The starting design is a 71-residue helical minibinder directed at a haloacid dehalogenase-like hydrolase from Agrococcus. Modelling finds no reliable placement for it on that target. All structures and outcomes here are computed, and none rests on a binding measurement.

Target sequence: MTDTVTDVVLDLDGVLSTRDTFATLLVAAARRSPFVGVRSAPVLVRWVRAGHDVPRHAAASREVARSLLRGVTEPMYDALAHDVGTRLGRVAARASMVEVAAEGRRAGAHIVVATGSEHRLAAAFLAAAGVEHDLLLASTLRFTETGPVFDRHIRGEGKLAALREAGIDVERRRFWTDSFDDFPTARAAASVVLVAPSRYSAASYLASGLTVERLV

Starting design: DEARRAFLRASLRMWERVADSPSSFPRDLVPQRLGYLFQERGMREEAEEFARVVRRDSDHGADLVLEAADE

Structure prediction before any mutation:
Amino acid sequence: MTDTVTDVVLDLDGVLSTRDTFATLLVAAARRSPFVGVRSAPVLVRWVRAGHDVPRHAAASREVARSLLRGVTEPMYDALAHDVGTRLGRVAARASMVEVAAEGRRAGAHIVVATGSEHRLAAAFLAAAGVEHDLLLASTLRFTETGPVFDRHIRGEGKLAALREAGIDVERRRFWTDSFDDFPTARAAASVVLVAPSRYSAASYLASGLTVERLV
Amino acid sequence: DEARRAFLRASLRMWERVADSPSSFPRDLVPQRLGYLFQERGMREEAEEFARVVRRDSDHGADLVLEAADE
Repeated sequence: MTDTVTDVVLDLDGVLSTRDTFATLLVAAARRSPFVGVRSAPVLVRWVRAGHDVPRHAAASREVARSLLRGVTEPMYDALAHDVGTRLGRVAARASMVEVAAEGRRAGAHIVVATGSEHRLAAAFLAAAGVEHDLLLASTLRFTETGPVFDRHIRGEGKLAALREAGIDVERRRFWTDSFDDFPTARAAASVVLVAPSRYSAASYLASGLTVERLV
Repeated sequence: DEARRAFLRASLRMWERVADSPSSFPRDLVPQRLGYLFQERGMREEAEEFARVVRRDSDHGADLVLEAADE
């Protein structure tokens, strides 16, 4: 047993949420127009071809989002983000991780949530799930005439960069993640807990030689 | 029938190509989108079979298939 309180960085999707919050928002947006599914098929095919290279995968993912959000205005996006985030915070919060955050908060740990999901959506999720935190670092959108595009996408090296730009000493923090996409942050963190990782992510962390713990 | 089986086989092949992706976004959009196509075609049993296969690698993806098929 240890009495030491460790500050933390928590991922959102797959960690605090059992559901991908942004994917859920994209599906909700797509259901407002019967033609979105048809036009999105070529973009998904290109995504299948992108492979495991994080920059290429991230770029392809941004194109999927752009396609599914075409025509969505900022007020429309705000409503979707609030509705989807609030619903998921009520029905998809991972109870064990909510408790980790709550215990950390009670112990005085500094709680950062760092996510590739969009800020308004992530904030709505965290509020509805009751997850108190000191800082939320999330992806941002810019709203163009044809729809939203990512302004900043918190993925891979970009997540580590965003944490450091915010003054977060990642090397002194425990990092909770489900994905090898986060390996740059995981490698930098003081310790890493894997939460329900995919087969690929579990194997990739093992192959990396990085010491990790598993949340059971 | 043969058309239902062919669509299921194609869906399984598409999942195989993306199942080991390092990130659930947009990996799980693939099975979710297929779930809606199963629903549109009245292929509930095939959606359930597809979800069972997806669950081997993604509980979330499998849940999304079943939720889409029920809508």

## Variant 1: R27D/L29D

With R27D/L29D, the modelled interaction gets weaker. Two aspartates replace a positive and a hydrophobic side chain in the binder's helix 2. Neither design docks reliably, so contacts cannot explain the loss.

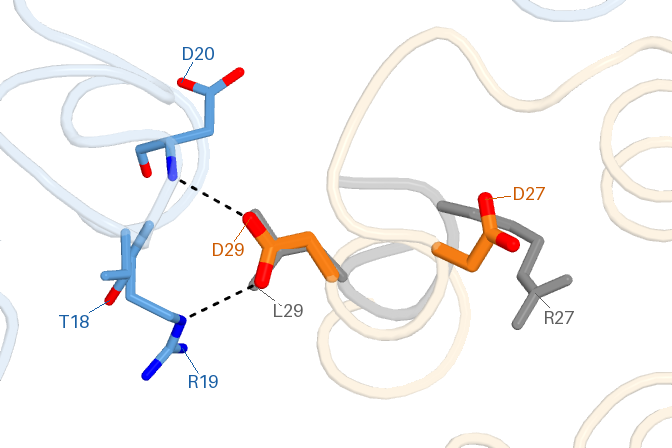
R27D/L29D near target T18, R19 and D20, with the old binder laid onto the new pose, old side chains gray, new ones orange and target residues blue. In every panel, a dashed line is a polar contact in that particular model; the discussion ignores those that don't recur across predictions.

## Variant 2: S21Y

S21Y leaves predicted binding about where it started. A large aromatic ring replaces a small polar side chain in the loop before helix 2, and the binder's placement stays uncertain.

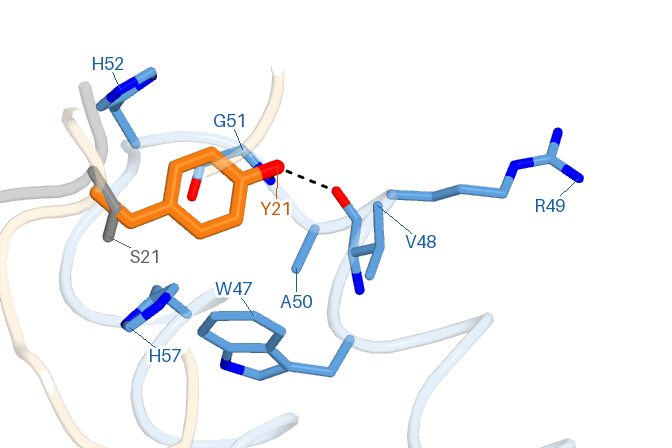
S21Y with target residues W47 through H52 and H57.

## Variant 3: E71H

E71H is a poorer predicted binder than the starting design. It removes a negative side chain from the binder's last residue, but there is no dependable structure in which to trace the effect.

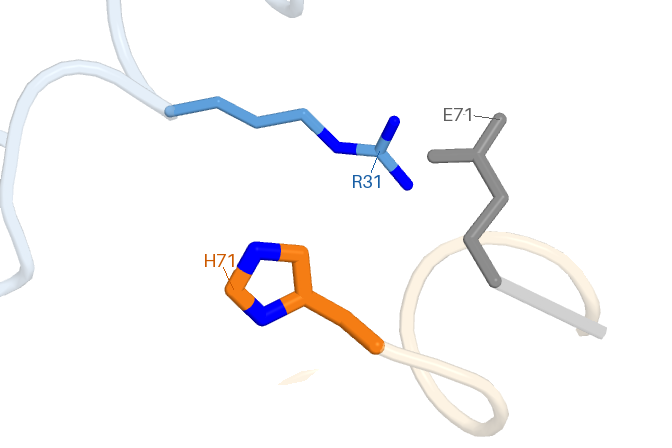
E71H with target R31.

## Variant 4: L29P/L64I

L29P/L64I weakens the modelled interaction. Proline may disturb helix 2, and a branched isoleucine may suit helix 4 less well than leucine, though the unsettled pose confirms neither idea. The starting design remains the best design so far.

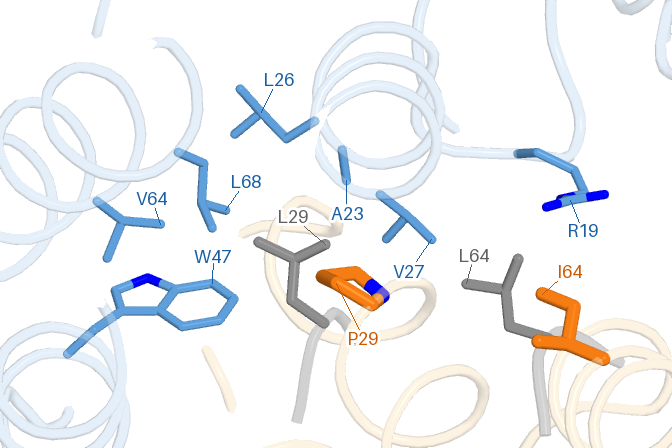
L29P/L64I with target residues including R19, A23, L26 and W47.

## Variant 5: R27L/Y36F

R27L/Y36F is a far better predicted binder, and both mutations are carried forward. The binder now takes a defined position, with F36 of helix 2 lying against target R31 and L27 just grazing target S198. Both mutations make the helix less polar, which may ease its burial, but their contributions cannot be separated.

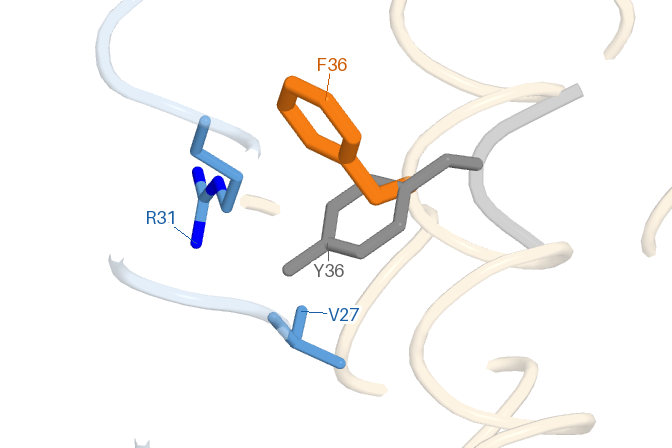
Y36F with target V27 and R31.

## Variant 6: L27S

L27S makes the modelled interaction far weaker, so leucine stays. Its only contact is a faint one with target S198, yet with serine the binder loses its defined position. That contact hardly explains so large an effect. One possibility is that a longer, more helix-favoring residue supports this end of helix 2.

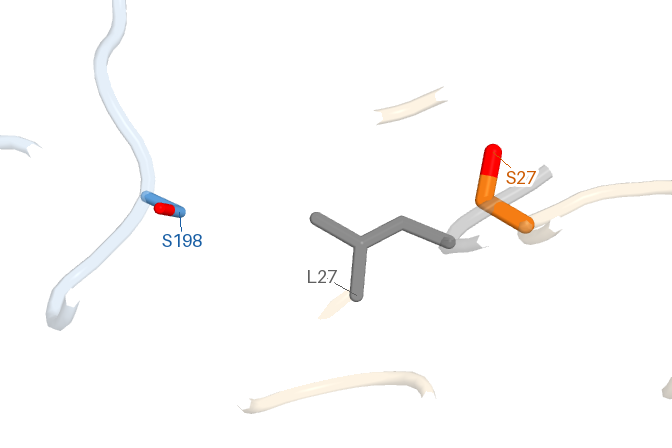
L27S with target S198.

## Variant 7: D28A/E67H

D28A/E67H gives a far poorer predicted binder and is dropped. Binder D28 hydrogen-bonds to the backbone of target D20, whereas alanine only rests against that residue. In helix 4, the salt bridge from E67 to target R19 gives way to a glancing histidine contact. Either polar loss could be responsible, and new contacts with target R49 and D181 evidently do not compensate.

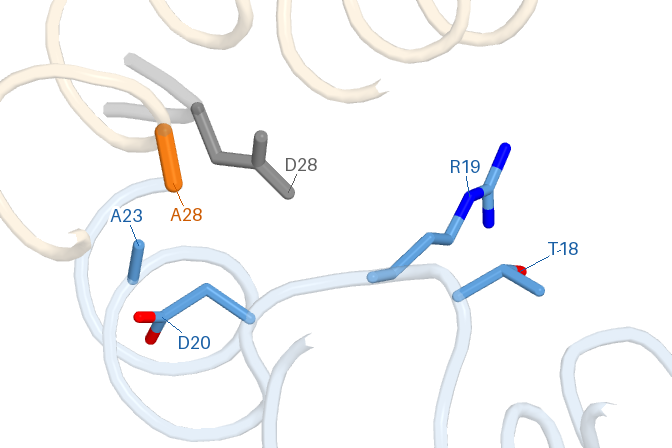
D28A with target T18, R19, D20 and A23.

## Variant 8: P26D/L27R

The modelled interaction gets stronger with P26D/L27R, which becomes the best design so far. Early in helix 2, D26 keeps proline's packing against target W47 and H57 and adds hydrogen bonds to both. The restored R27 forms a salt bridge with target D178. In the binder's loop, D20 gains hydrogen bonds to the backbone of target R199 and Y200, while P22 loses one to target S201.

The added polar pairings plausibly explain the gain, though neither mutation is tested alone. Leucine is clearly not required at position 27 in this setting.

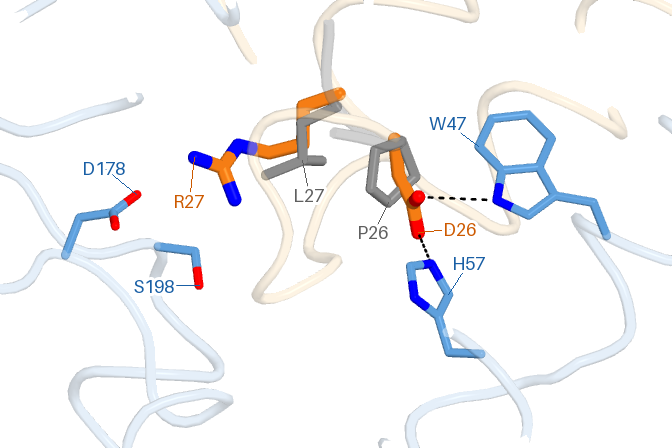
P26D/L27R with target W47, H57, D178 and S198.

## Variant 9: F36W

F36W makes little difference to predicted binding and is not kept. Tryptophan leans on target R31 just as phenylalanine does, so the larger ring finds no additional partner.

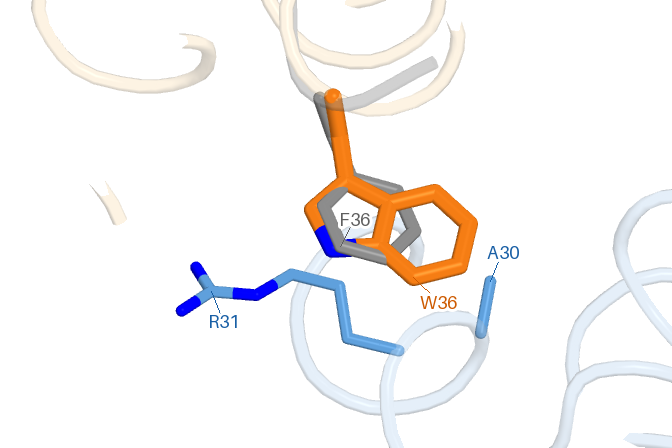
F36W with target A30 and R31.

## Variant 10: R33Y

R33Y is a better predicted binder and is carried forward. Arginine at this helix 2 position only skims a mostly nonpolar stretch of the target. Tyrosine packs against target G37, A41, L44 and L68 and hydrogen-bonds to the backbone of G37 and A41. Its neighbors also gain contacts, binder L29 with target L26 and L44, and binder F36 with target A30. The ring probably suits this surface better than a charge does, while its hydroxyl can still engage the backbone.

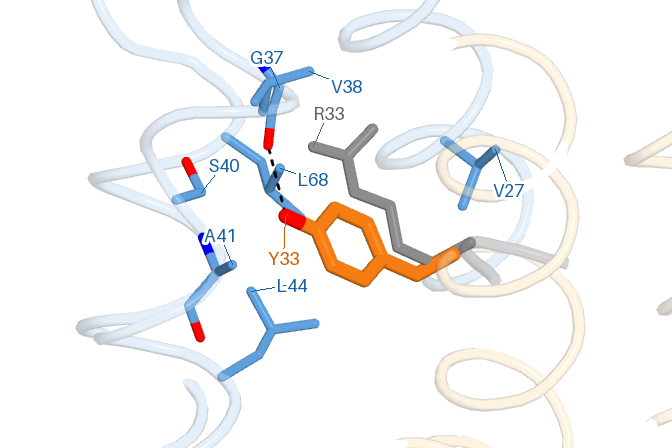
R33Y with target residues including G37, A41, L44 and L68.

## Variant 11: D20G/S23R

With D20G/S23R, the modelled interaction stays about level, and the pair is set aside. In the binder's loop, R23 gains a salt bridge with target D181 and hydrogen bonds to the backbone of target G51 and H52, but sits near the like charge of target R155. Glycine gives up the bonds to target R199 and Y200, and binder R27 loses its salt bridge. Gains and losses appear to cancel.

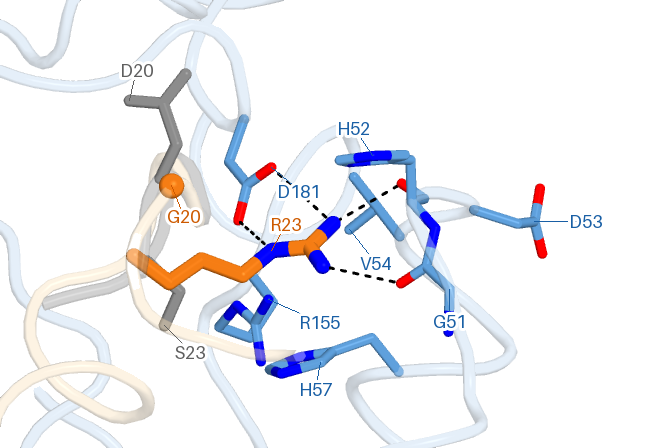
D20G/S23R with target residues including G51, H52, R155 and D181.

## Variant 12: R41F/A69L

R41F/A69L is neither a better nor a poorer predicted binder, and is not retained. F41 in helix 2 reaches target V38, where arginine has no consistent partner. In helix 4, L69 loses alanine's faint contact with target R31. Both positions seem peripheral.

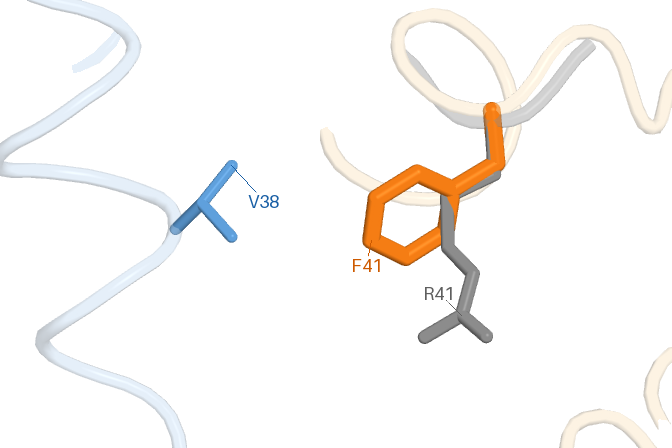
R41F with target V38.

## Variant 13: S21Q/Q32I

The modelled interaction gets weaker with S21Q/Q32I, so both are dropped. Binder Q32 in helix 2 hydrogen-bonds to target R19 and T24, while isoleucine keeps only the packing against target V27. In the loop, Q21 comes to lie against target H57. The binder also shifts, and its D20 loses the bond to target R199. Losing glutamine's hydrogen bonds is a plausible cause, but the second mutation and the shift leave that uncertain.

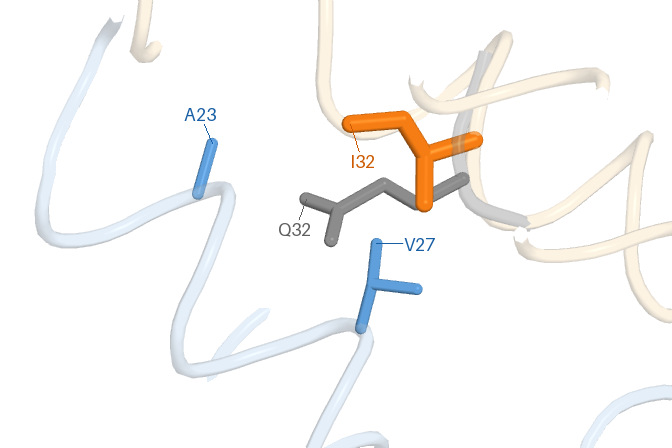
Q32I with target A23 and V27, the old binder laid onto the new pose.

## Variant 14: F36L/E40D

F36L/E40D leaves the modelled interaction essentially unchanged and is not adopted. Leucine keeps target A30 and R31 and adds V27, but loses the ring's reach to P34, G37 and V38. Binder D40 and L37 now pack against target P34 and G37 respectively, perhaps offsetting this and some lost packing at binder L29 and Y33.

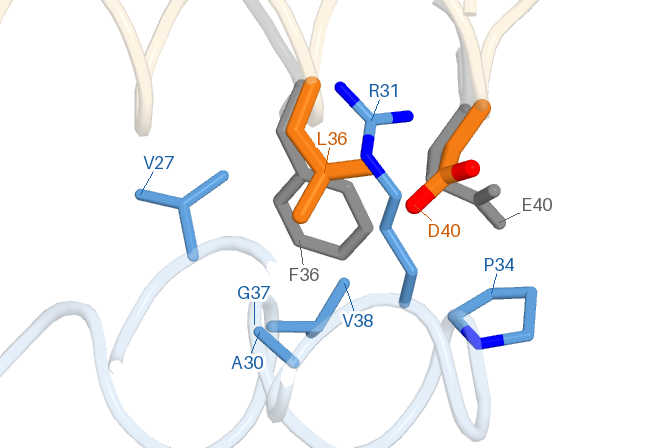
F36L/E40D with target V27, A30, R31, P34, G37 and V38.

## Variant 15: F25L/F36N

F25L/F36N is a comparable predicted binder, so both phenylalanines stay. L25 retains the backbone hydrogen bond to target D20 and packs against target F22, A23 and W47, though no longer L26 or S61. N36 exchanges broad packing for a hydrogen bond to target R31. In this pairing, neither aromatic ring appears essential.

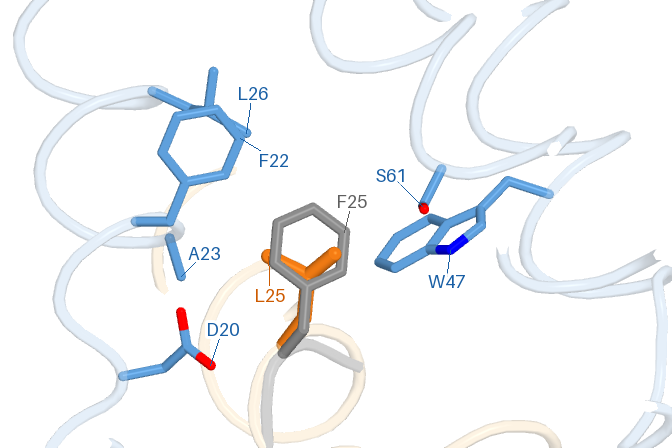
F25L with target D20, F22, A23, L26, W47 and S61.

## Variant 16: E40Y

Predicted binding holds steady with E40Y, which is not kept. Late in helix 2, tyrosine settles against target P34 and V38, which glutamate only brushes. Extra packing at this edge seems to add little.

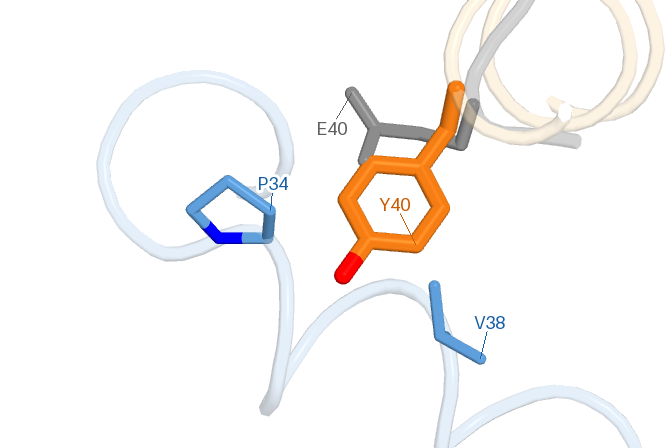
E40Y with target P34 and V38.

## The best design

The best design overall is variant 10, a far better predicted binder than the start. It carries P26D/R33Y/Y36F, with position 27 back at its original arginine.

Final sequence: DEARRAFLRASLRMWERVADSPSSFDRDLVPQYLGFLFQERGMREEAEEFARVVRRDSDHGADLVLEAADE

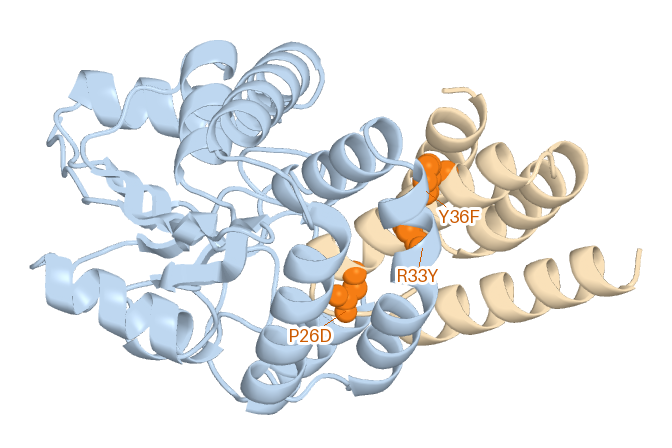
The whole final complex, with the target pale blue, the binder pale orange and side chains that differ from the start as orange spheres.

## What this target wants

The predictions favor a binder whose helix 2 lays a hydrophobic face on the target's helices. Binder F25, L29 and V30 cover the area around target W47, while M14 and V18 of helix 1 meet target V48. At position 33, tyrosine is favored over arginine, combining packing with backbone hydrogen bonds. Position 36 is tolerant: tryptophan matches phenylalanine, as do leucine and asparagine in their paired variants.

Around that face, the predictions favor matched polar side chains. Binder D26 pairs with target H57, R27 with target D178, D28 with the backbone of target D20, Q32 with target R19 and T24, and E67 with target R19.

They argue against serine at binder position 27 and, on the evidence of paired mutations only, against aspartate or proline at 29 and against replacing D28, Q32 or E67. E71, which forms a salt bridge with target R31 in the final model, also looks worth keeping. Aromatic residues at binder positions 40 and 41 bring no predicted gain in the variants tried.